# Mutations in a minibinder against Apatococcus peptide-methionine (S)-S-oxide reductase

The target is peptide-methionine (S)-S-oxide reductase from Apatococcus.

Target sequence: MASNGNVPSNLETATFGMGCFWSPDATFSKVEGVVKTSVGYTGGSNPEPTYNSVCSNDGHTEAIKVVYDPSKVSYEQLLKTFITHHDPSRASGKAQYKSGIWTHDESQEAAARKVLQDYTDSHNGKQVATSVEPAGAWHDAEDYHQKYYVKETASTMI

Starting binder sequence: MSLEEKLLELQYKVLNDESDLKQFKKKFKKEIEEIEKLMLENIENKQEVYEYISDISHLGEKYAEKHGISKKKLDKFMRKMIALADELAEKMPQ

Co-folded model of the target and the binder:
Amino acid sequence: MASNGNVPSNLETATFGMGCFWSPDATFSKVEGVVKTSVGYTGGSNPEPTYNSVCSNDGHTEAIKVVYDPSKVSYEQLLKTFITHHDPSRASGKAQYKSGIWTHDESQEAAARKVLQDYTDSHNGKQVATSVEPAGAWHDAEDYHQKYYVKETASTMI
Amino acid sequence: MSLEEKLLELQYKVLNDESDLKQFKKKFKKEIEEIEKLMLENIENKQEVYEYISDISHLGEKYAEKHGISKKKLDKFMRKMIALADELAEKMPQ
């Protein structure tokens, strides 16, 4: 509840893995109602992951953490961004690039599973590779991986 | 040579490189240019671009660790690689 998960009570958190985490940071930061994005490592058991250990297959996945205002954007809208900005049917050979949804409550789990089922239904039964898991420990990636985006100045990035 | 074979060759060269930093940077830049060409010829989507460039960037991190390259120089290198990935991804049809 405190330190690394200290999100104001009127905001919510979504966590997605969708391959290399360099691209989704910019994608989600442009969504109205998203307050902050950060990239990191989750889903594995290494208590002190680094870029080097994750690249060496320590079991963690590269993921984006999205803090959002639910009065301005719904979790379902974030799931649509997730599903349309990578290929959820592509299985990765590495945990590092796994497609995944780390859910923060039962409502997120239900919505995630529905979106994945809708994808399968609309793609002739195509099986998704995306996992749905309860959110666990989060580890911010090194500073050089973070693309900072200020909502008012998104046009000034890099 | 396939993109995968080129990446294995690069890994071998980086792990066994004994040249000074200046010579290494010149060689590494040339290797990256060849890989960029292969990527443009052989892959079609943004996700693969980011994954390949990330893997190449990790090789640069291994070199920096082996040769005591400063954190500041490594950070600058990594940001350039991220910028390269963004640039190449914009050229993909997917």
């Amino acid at each position: 509840m405190a330190s690394n998960g200290n999100v104001p009570s009127n905001l919510e958190t979504a966590t997605f893995g969708m391959g290399c985490f360099w691209s989704p940071d910019a994608t989600f930061s442009k969504v109205e109602g998203v307050v902050k994005t950060s990239v990191g490592y989750t889903g594995g058991s290494n208590p002190e992951p680094t870029y080097n250990s994750v690249c060496s297959n320590d079991g963690h996945t590269e993921a984006i953490k999205v803090v959002y205002d639910p009065s301005k954007v719904s979790y379902e809208q974030l799931l649509k961004t997730f599903i349309t900005h990578h290929d959820p049917s592509r299985a990765s050979g590495k945990a590092q690039y796994k497609s995944g949804i780390w859910t923060h409550d039962e409502s997120q789990e239900a919505a995630a599973r529905k979106v994945l089922q809708d994808y399968t239904d609309s793609h002739n039964g195509k099986q998704v590779a995306t996992s749905v898991e309860p959110a666990g420990a989060w580890h911010d990636a090194e500073d050089y991986h973070q693309k900072y985006y200020v909502k008012e100045t998104a046009s000034t990035m890099i | 040579m396939s993109l995968e074979e080129k990446l294995l060759e690069l890994q071998y060269k980086v792990l066994n490189d004994e040249s000074d930093l200046k010579q290494f940077k010149k060689k590494f830049k040339k290797e990256i240019e060849e890989i960029e060409k292969l990527m443009l010829e052989n892959i079609e989507n943004k996700q693969e671009v980011y994954e390949y460039i990330s893997d190449i960037s990790h090789l640069g991190e291994k070199y920096a660790e082996k040769h005591g390259i400063s954190k500041k120089k490594l950070d600058k290198f990594m940001r350039k690689m991220i910028a390269l990935a963004d640039e190449l991804a914009e050229k993909m049809p997917q």

All structures and outcomes here are computed predictions, and none has been confirmed by experiment.

1. As far as binding the target goes, Q47K/M78V is predicted to be strongly detrimental. In the starting binder, Gln47 in helix 3 lies against target Arg90, and Met78 in helix 4 rests on target Tyr51 and Tyr144. The variant cannot be placed reliably on the target. Lysine may be repelled by the arginine, and valine may be too short to reach both rings. The starting sequence remains the working design.

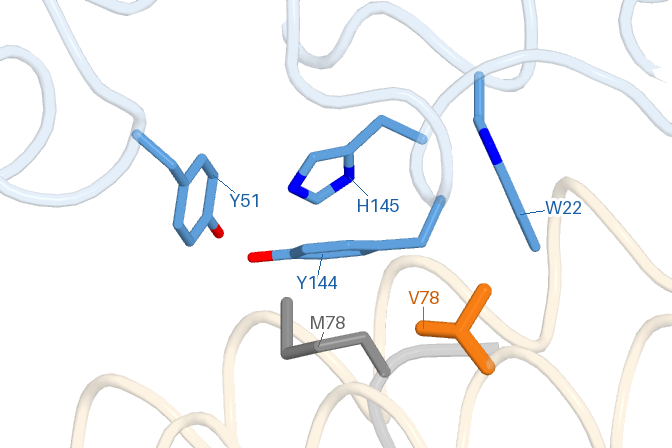
M78V near target Trp22, Tyr51 and Tyr144, with the old side chain gray, the new one orange and target residues blue. The close-ups each come from a single predicted structure, whose polar contacts are dashed; a bond that most other predictions lack is treated as absent in the text.

2. E51K/H58Q seems, in the model, to hurt binding badly. Binder Glu51 forms a salt bridge with target Arg90 and contacts Tyr97, while binder His58, also in helix 3, hydrogen-bonds to target Asn52 and touches Cys55. No dependable complex emerges after mutation. Charge reversal beside the arginine is a plausible cause, although losing the histidine ring could contribute. Both mutations are dropped.

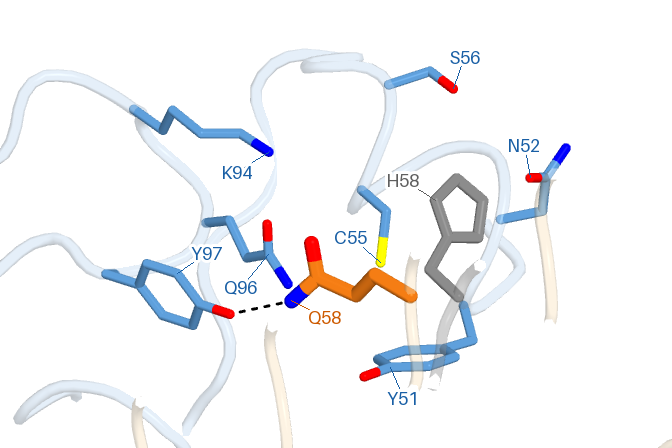
H58Q with target Tyr51, Asn52 and Cys55.

3. Y50F/S54T is classed as strongly affinity-reducing in the prediction. Binder Tyr50 lies across target Cys20, Trp22 and Ser23. One helical turn along, binder Ser54 touches target Trp22 and hydrogen-bonds to Tyr51 and Tyr97. The variant's position on the target is uncertain, suggesting that this closely fitted patch needs the tyrosine hydroxyl, lacks room for threonine's extra methyl, or both. The working design is unchanged.

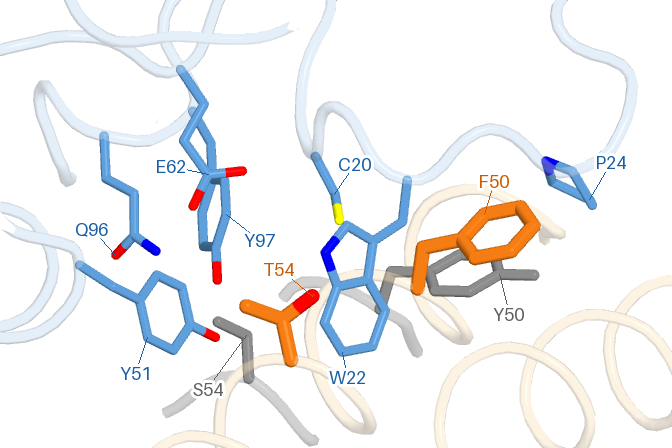
Y50F/S54T with target Cys20, Trp22, Tyr51 and Tyr97.

4. For predicted binding, E61Q/D75A is beneficial. Glu61 in binder helix 3 only grazes the target, whereas Gln61 hydrogen-bonds to target Tyr144. In helix 4, Ala75 keeps the contact that Asp75 made with the same ring. Removing two negative charges may suit this aromatic surface, which adjoins target Asp143. Although binder Glu51 loses its backbone hydrogen bond with target Tyr97, the variant becomes the working design.

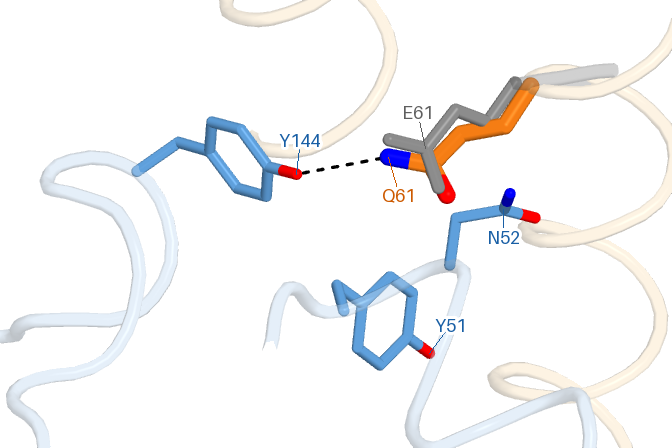
E61Q with target Tyr51, Asn52 and Tyr144.

5. E36I/S57A appears to help modelled binding. Binder position 36, in helix 2, has no consistent contact with the target, and position 57, in helix 3, only brushes target Trp22 as either serine or alanine. Binder Glu51 regains its backbone bond, while Ile53 slips from target Trp22 and Gln61 loses its hydrogen bond. These shifts do not clearly explain the gain, though alanine may stabilize the helix. Both mutations are carried forward.

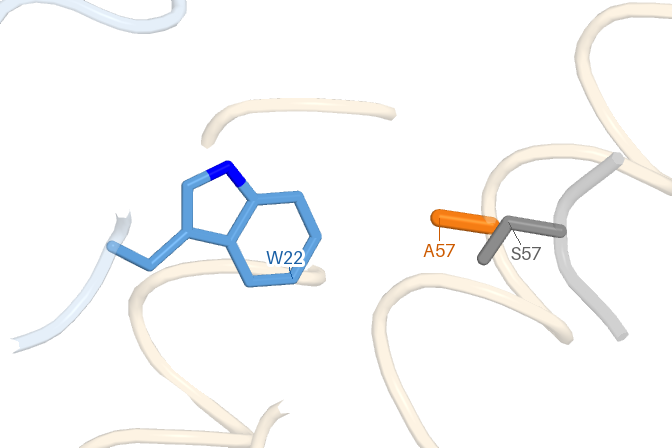
S57A beside target Trp22.

6. The prediction marks E51D/A85L as sharply affinity-reducing. Aspartate keeps the charge of binder Glu51 but is one carbon shorter, so it may fail to reach target Arg90 and Tyr97. Leucine adds bulk in helix 4, where binder Ala85 already meets target Trp22. With no trustworthy complex to inspect, either explanation remains possible. Neither mutation is kept.

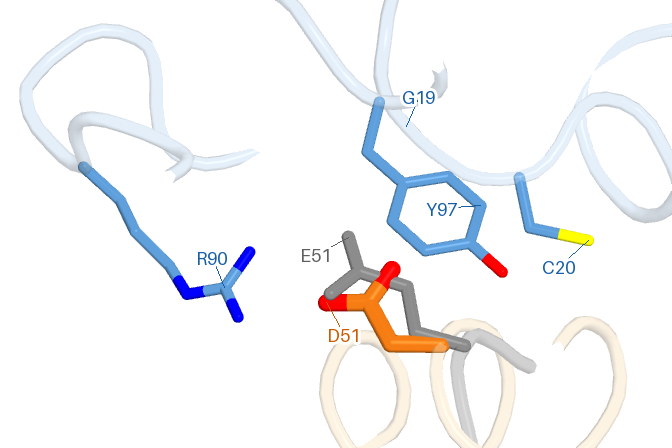
E51D, overlaid on the earlier design's pose, with target Arg90 and Tyr97.

7. Where binding is concerned, Q11E/I56A is expected to be beneficial. Neither binder position 11, in helix 1, nor position 56, in helix 3, keeps contact with the target before or after mutation. Elsewhere, binder Asp55 settles against target Tyr97, and binder Met78 adds target Trp22 to its partners. The effect is presumably indirect, perhaps a small adjustment in how the helices fit together. This variant becomes the working design.

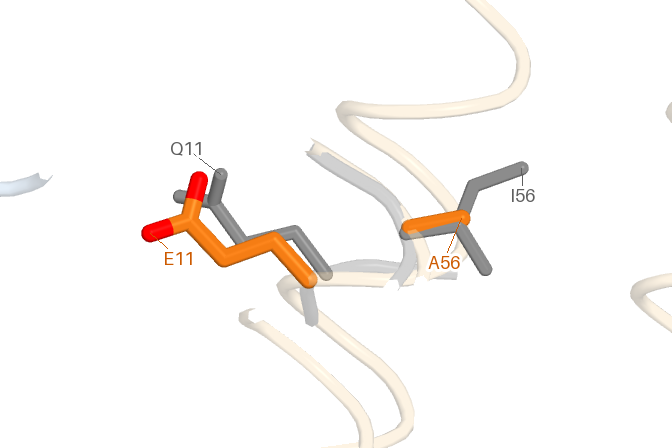
Q11E/I56A, with no target residue close enough to be drawn.

8. I53L/L84A seems to matter little for predicted binding. Binder residue 53 skims target Trp22 in either form, while shortening binder Leu84 removes a helix 4 contact with target Met157. Target Trp22 gains binder Ala57 as a partner but loses Met78. The changes may offset each other, or the Met157 contact may be worth little. The working design stays as it is.

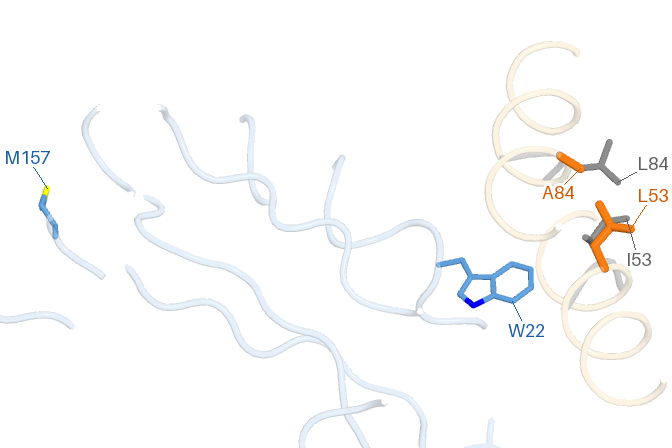
I53L/L84A with target Trp22 and Met157.

9. S54V/D55N falls among the strongly affinity-reducing variants in the model. Binder Val54 touches target Cys20 and Trp22 but loses the serine's hydrogen bonds to Tyr51 and Tyr97. Binder Asp55 pairs with target Lys94 and hydrogen-bonds to Tyr97, whereas neutral Asn55 holds no lasting contact. The binder shifts, and its Gln47 and Glu51 also lose interactions. This polar network probably fixes helix 3 in place, and the variant is discarded.

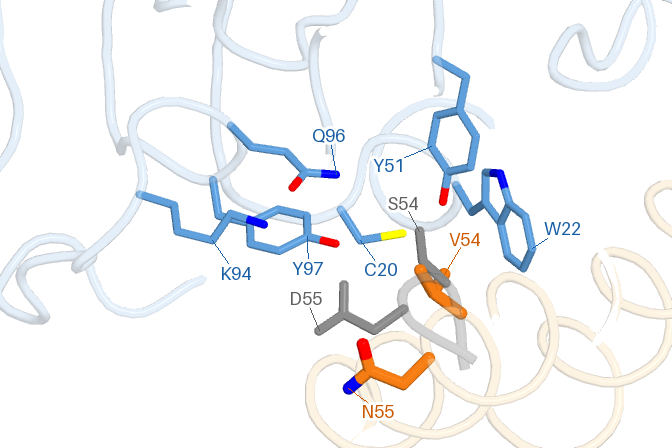
S54V/D55N with target Trp22, Tyr51, Lys94 and Tyr97.

10. In terms of computed binding, A75L/R79H is detrimental. Binder Leu75 still touches target Tyr144, but His79 trades the arginine's salt bridge with target Asp143, and its contact with Tyr144, for a hydrogen bond to the Tyr144 backbone. Binder Ala57 and Met81 gain contact with target Trp22, while Ser54 loses target Tyr97 and Met78 loses target Tyr51. The shorter, largely neutral histidine may be a poor substitute beside an acid. The pair is not retained.

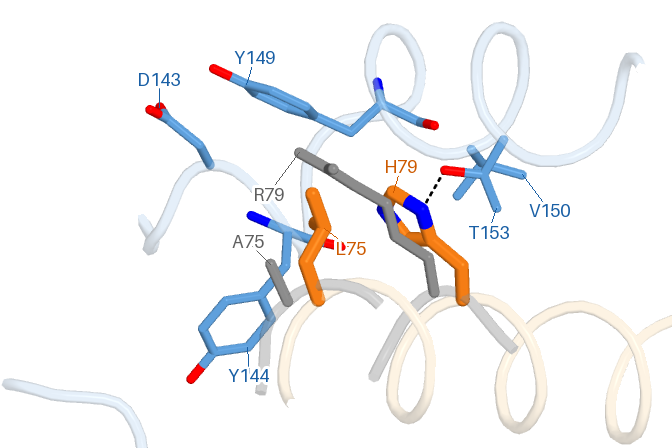
A75L/R79H with target Asp143 and Tyr144.

11. I36L/M78I looks very harmful to binding in the prediction. Binder residue 36 stays clear of the target. Binder Met78 spans target Trp22, Tyr51 and Tyr144, but Ile78 reaches only Tyr144. Together with the earlier valine variant, this suggests that a long, flexible chain fills the aromatic pocket better than a β-branched one, although neither mutation is tested alone. The working design stands.

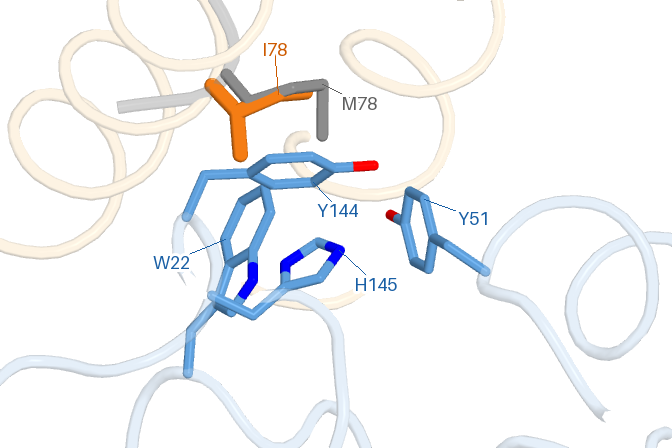
M78I with target Trp22, Tyr51 and Tyr144.

12. The model classes A83Y/A85I as greatly affinity-reducing. In helix 4, binder Ala83 touches target Glu152, a contact that Tyr83 fails to keep. Binder Ile85 still meets target Trp22, so lost contacts hardly account for the size of the drop. Crowding at position 85 would fit both this variant and the earlier leucine one, but is unproven. Both alanines stay.

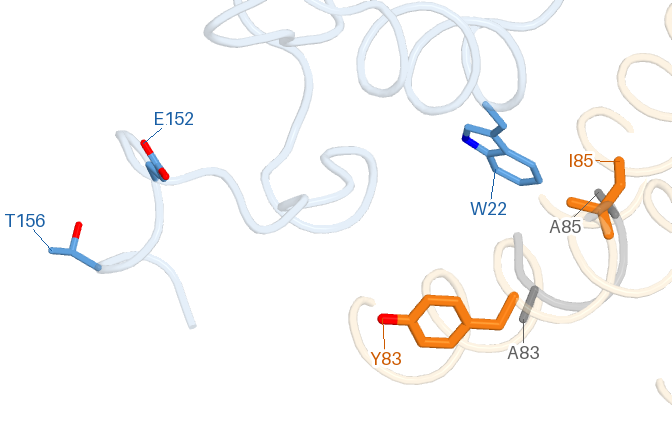
A83Y/A85I with target Trp22 and Glu152.

13. As for binding, I36L/A83S is predicted to be detrimental. Binder Leu36 again makes no regular contact. Binder Ser83 loses target Glu152, and binder Asp55 no longer lies against target Tyr97. Since both smaller polar and bulky replacements at position 83 lose the same contact, alanine may fit best, though an indirect cost from Leu36 cannot be excluded. The variant is set aside.

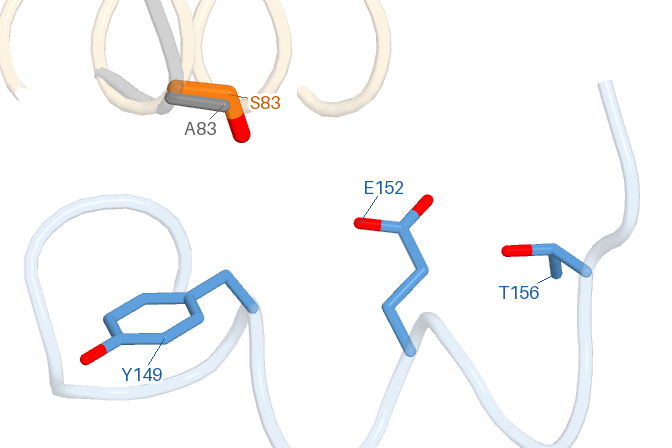
A83S with target Tyr149, Glu152 and Thr156.

14. Q47N/E65L appears to make little difference to modelled binding. In the working design, binder Gln47 hydrogen-bonds to the backbone of target Asp87, and the shorter Asn47 finds the backbone of target His85 instead. Binder Glu65, also in helix 3, hydrogen-bonds to target Asn52, which Leu65 simply leans against. Each position keeps a partner, which may explain the tolerance. Neither mutation is adopted.

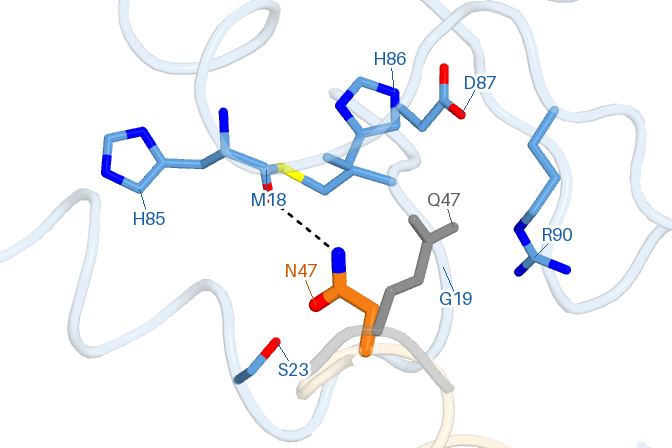
Q47N with target His85, Asp87 and Arg90.

15. Y50F/A57R is computed to be severely affinity-reducing. Binder Tyr50, which covers target Cys20, Trp22 and Ser23, loses its hydroxyl, and a long, charged arginine replaces binder Ala57 at the edge of target Trp22. The model finds no convincing placement for the variant. Both variants containing Y50F fare badly, which casts suspicion on it, but arginine could also crowd the interface. The working design is retained.

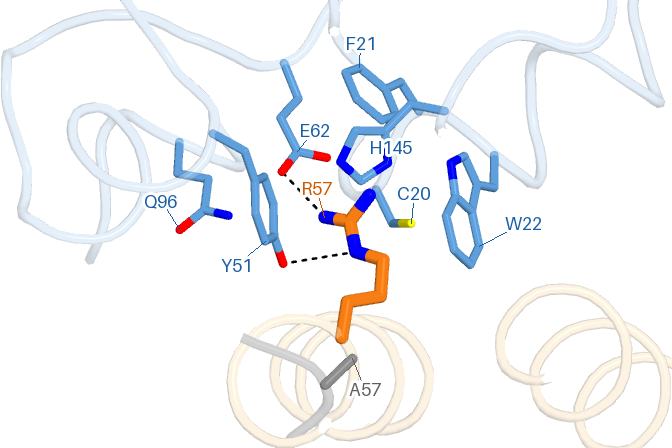
A57R with target Phe21, Trp22 and Tyr51.

The best design overall is variant 7, which carries Q11E/E36I/I56A/S57A/E61Q/D75A. Its predicted binding is far better than that of the starting sequence, and its interface is modelled with confidence.

Final binder sequence: MSLEEKLLELEYKVLNDESDLKQFKKKFKKEIEEIIKLMLENIENKQEVYEYISDAAHLGQKYAEKHGISKKKLAKFMRKMIALADELAEKMPQ

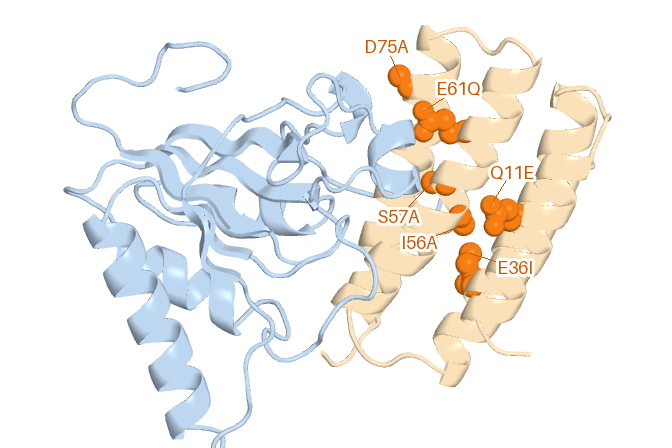
The final complex, with the target pale blue, the binder pale orange and side chains that differ from the start shown as orange spheres.

The predictions favor a binder whose helices 3 and 4 enclose target Trp22. They favor tyrosine at binder position 50, a small hydrogen-bonding serine at 54, flexible methionine at 78 and compact alanine at 85, with Ile82 completing the nonpolar surface. Around this center, they favor complementary charges: binder Glu51, Asp55, Arg79 and Asp86 face target Arg90, Lys94, Asp143 and Lys147, respectively. Binder His58 contacts target Asn52, and uncharged Gln61 and Ala75 suit target Tyr144. Binder positions 47, 53, 65 and 84 tolerate some change, and mutations away from the interface can help.

The predictions argue against reversing, shortening or neutralizing the salt-bridging side chains, placing β-branched residues at binder positions 54 or 78, removing the Tyr50 hydroxyl, adding bulk at 57 or 85, and replacing Ala83. Because every variant changes two residues, these preferences are inferences from paired mutations.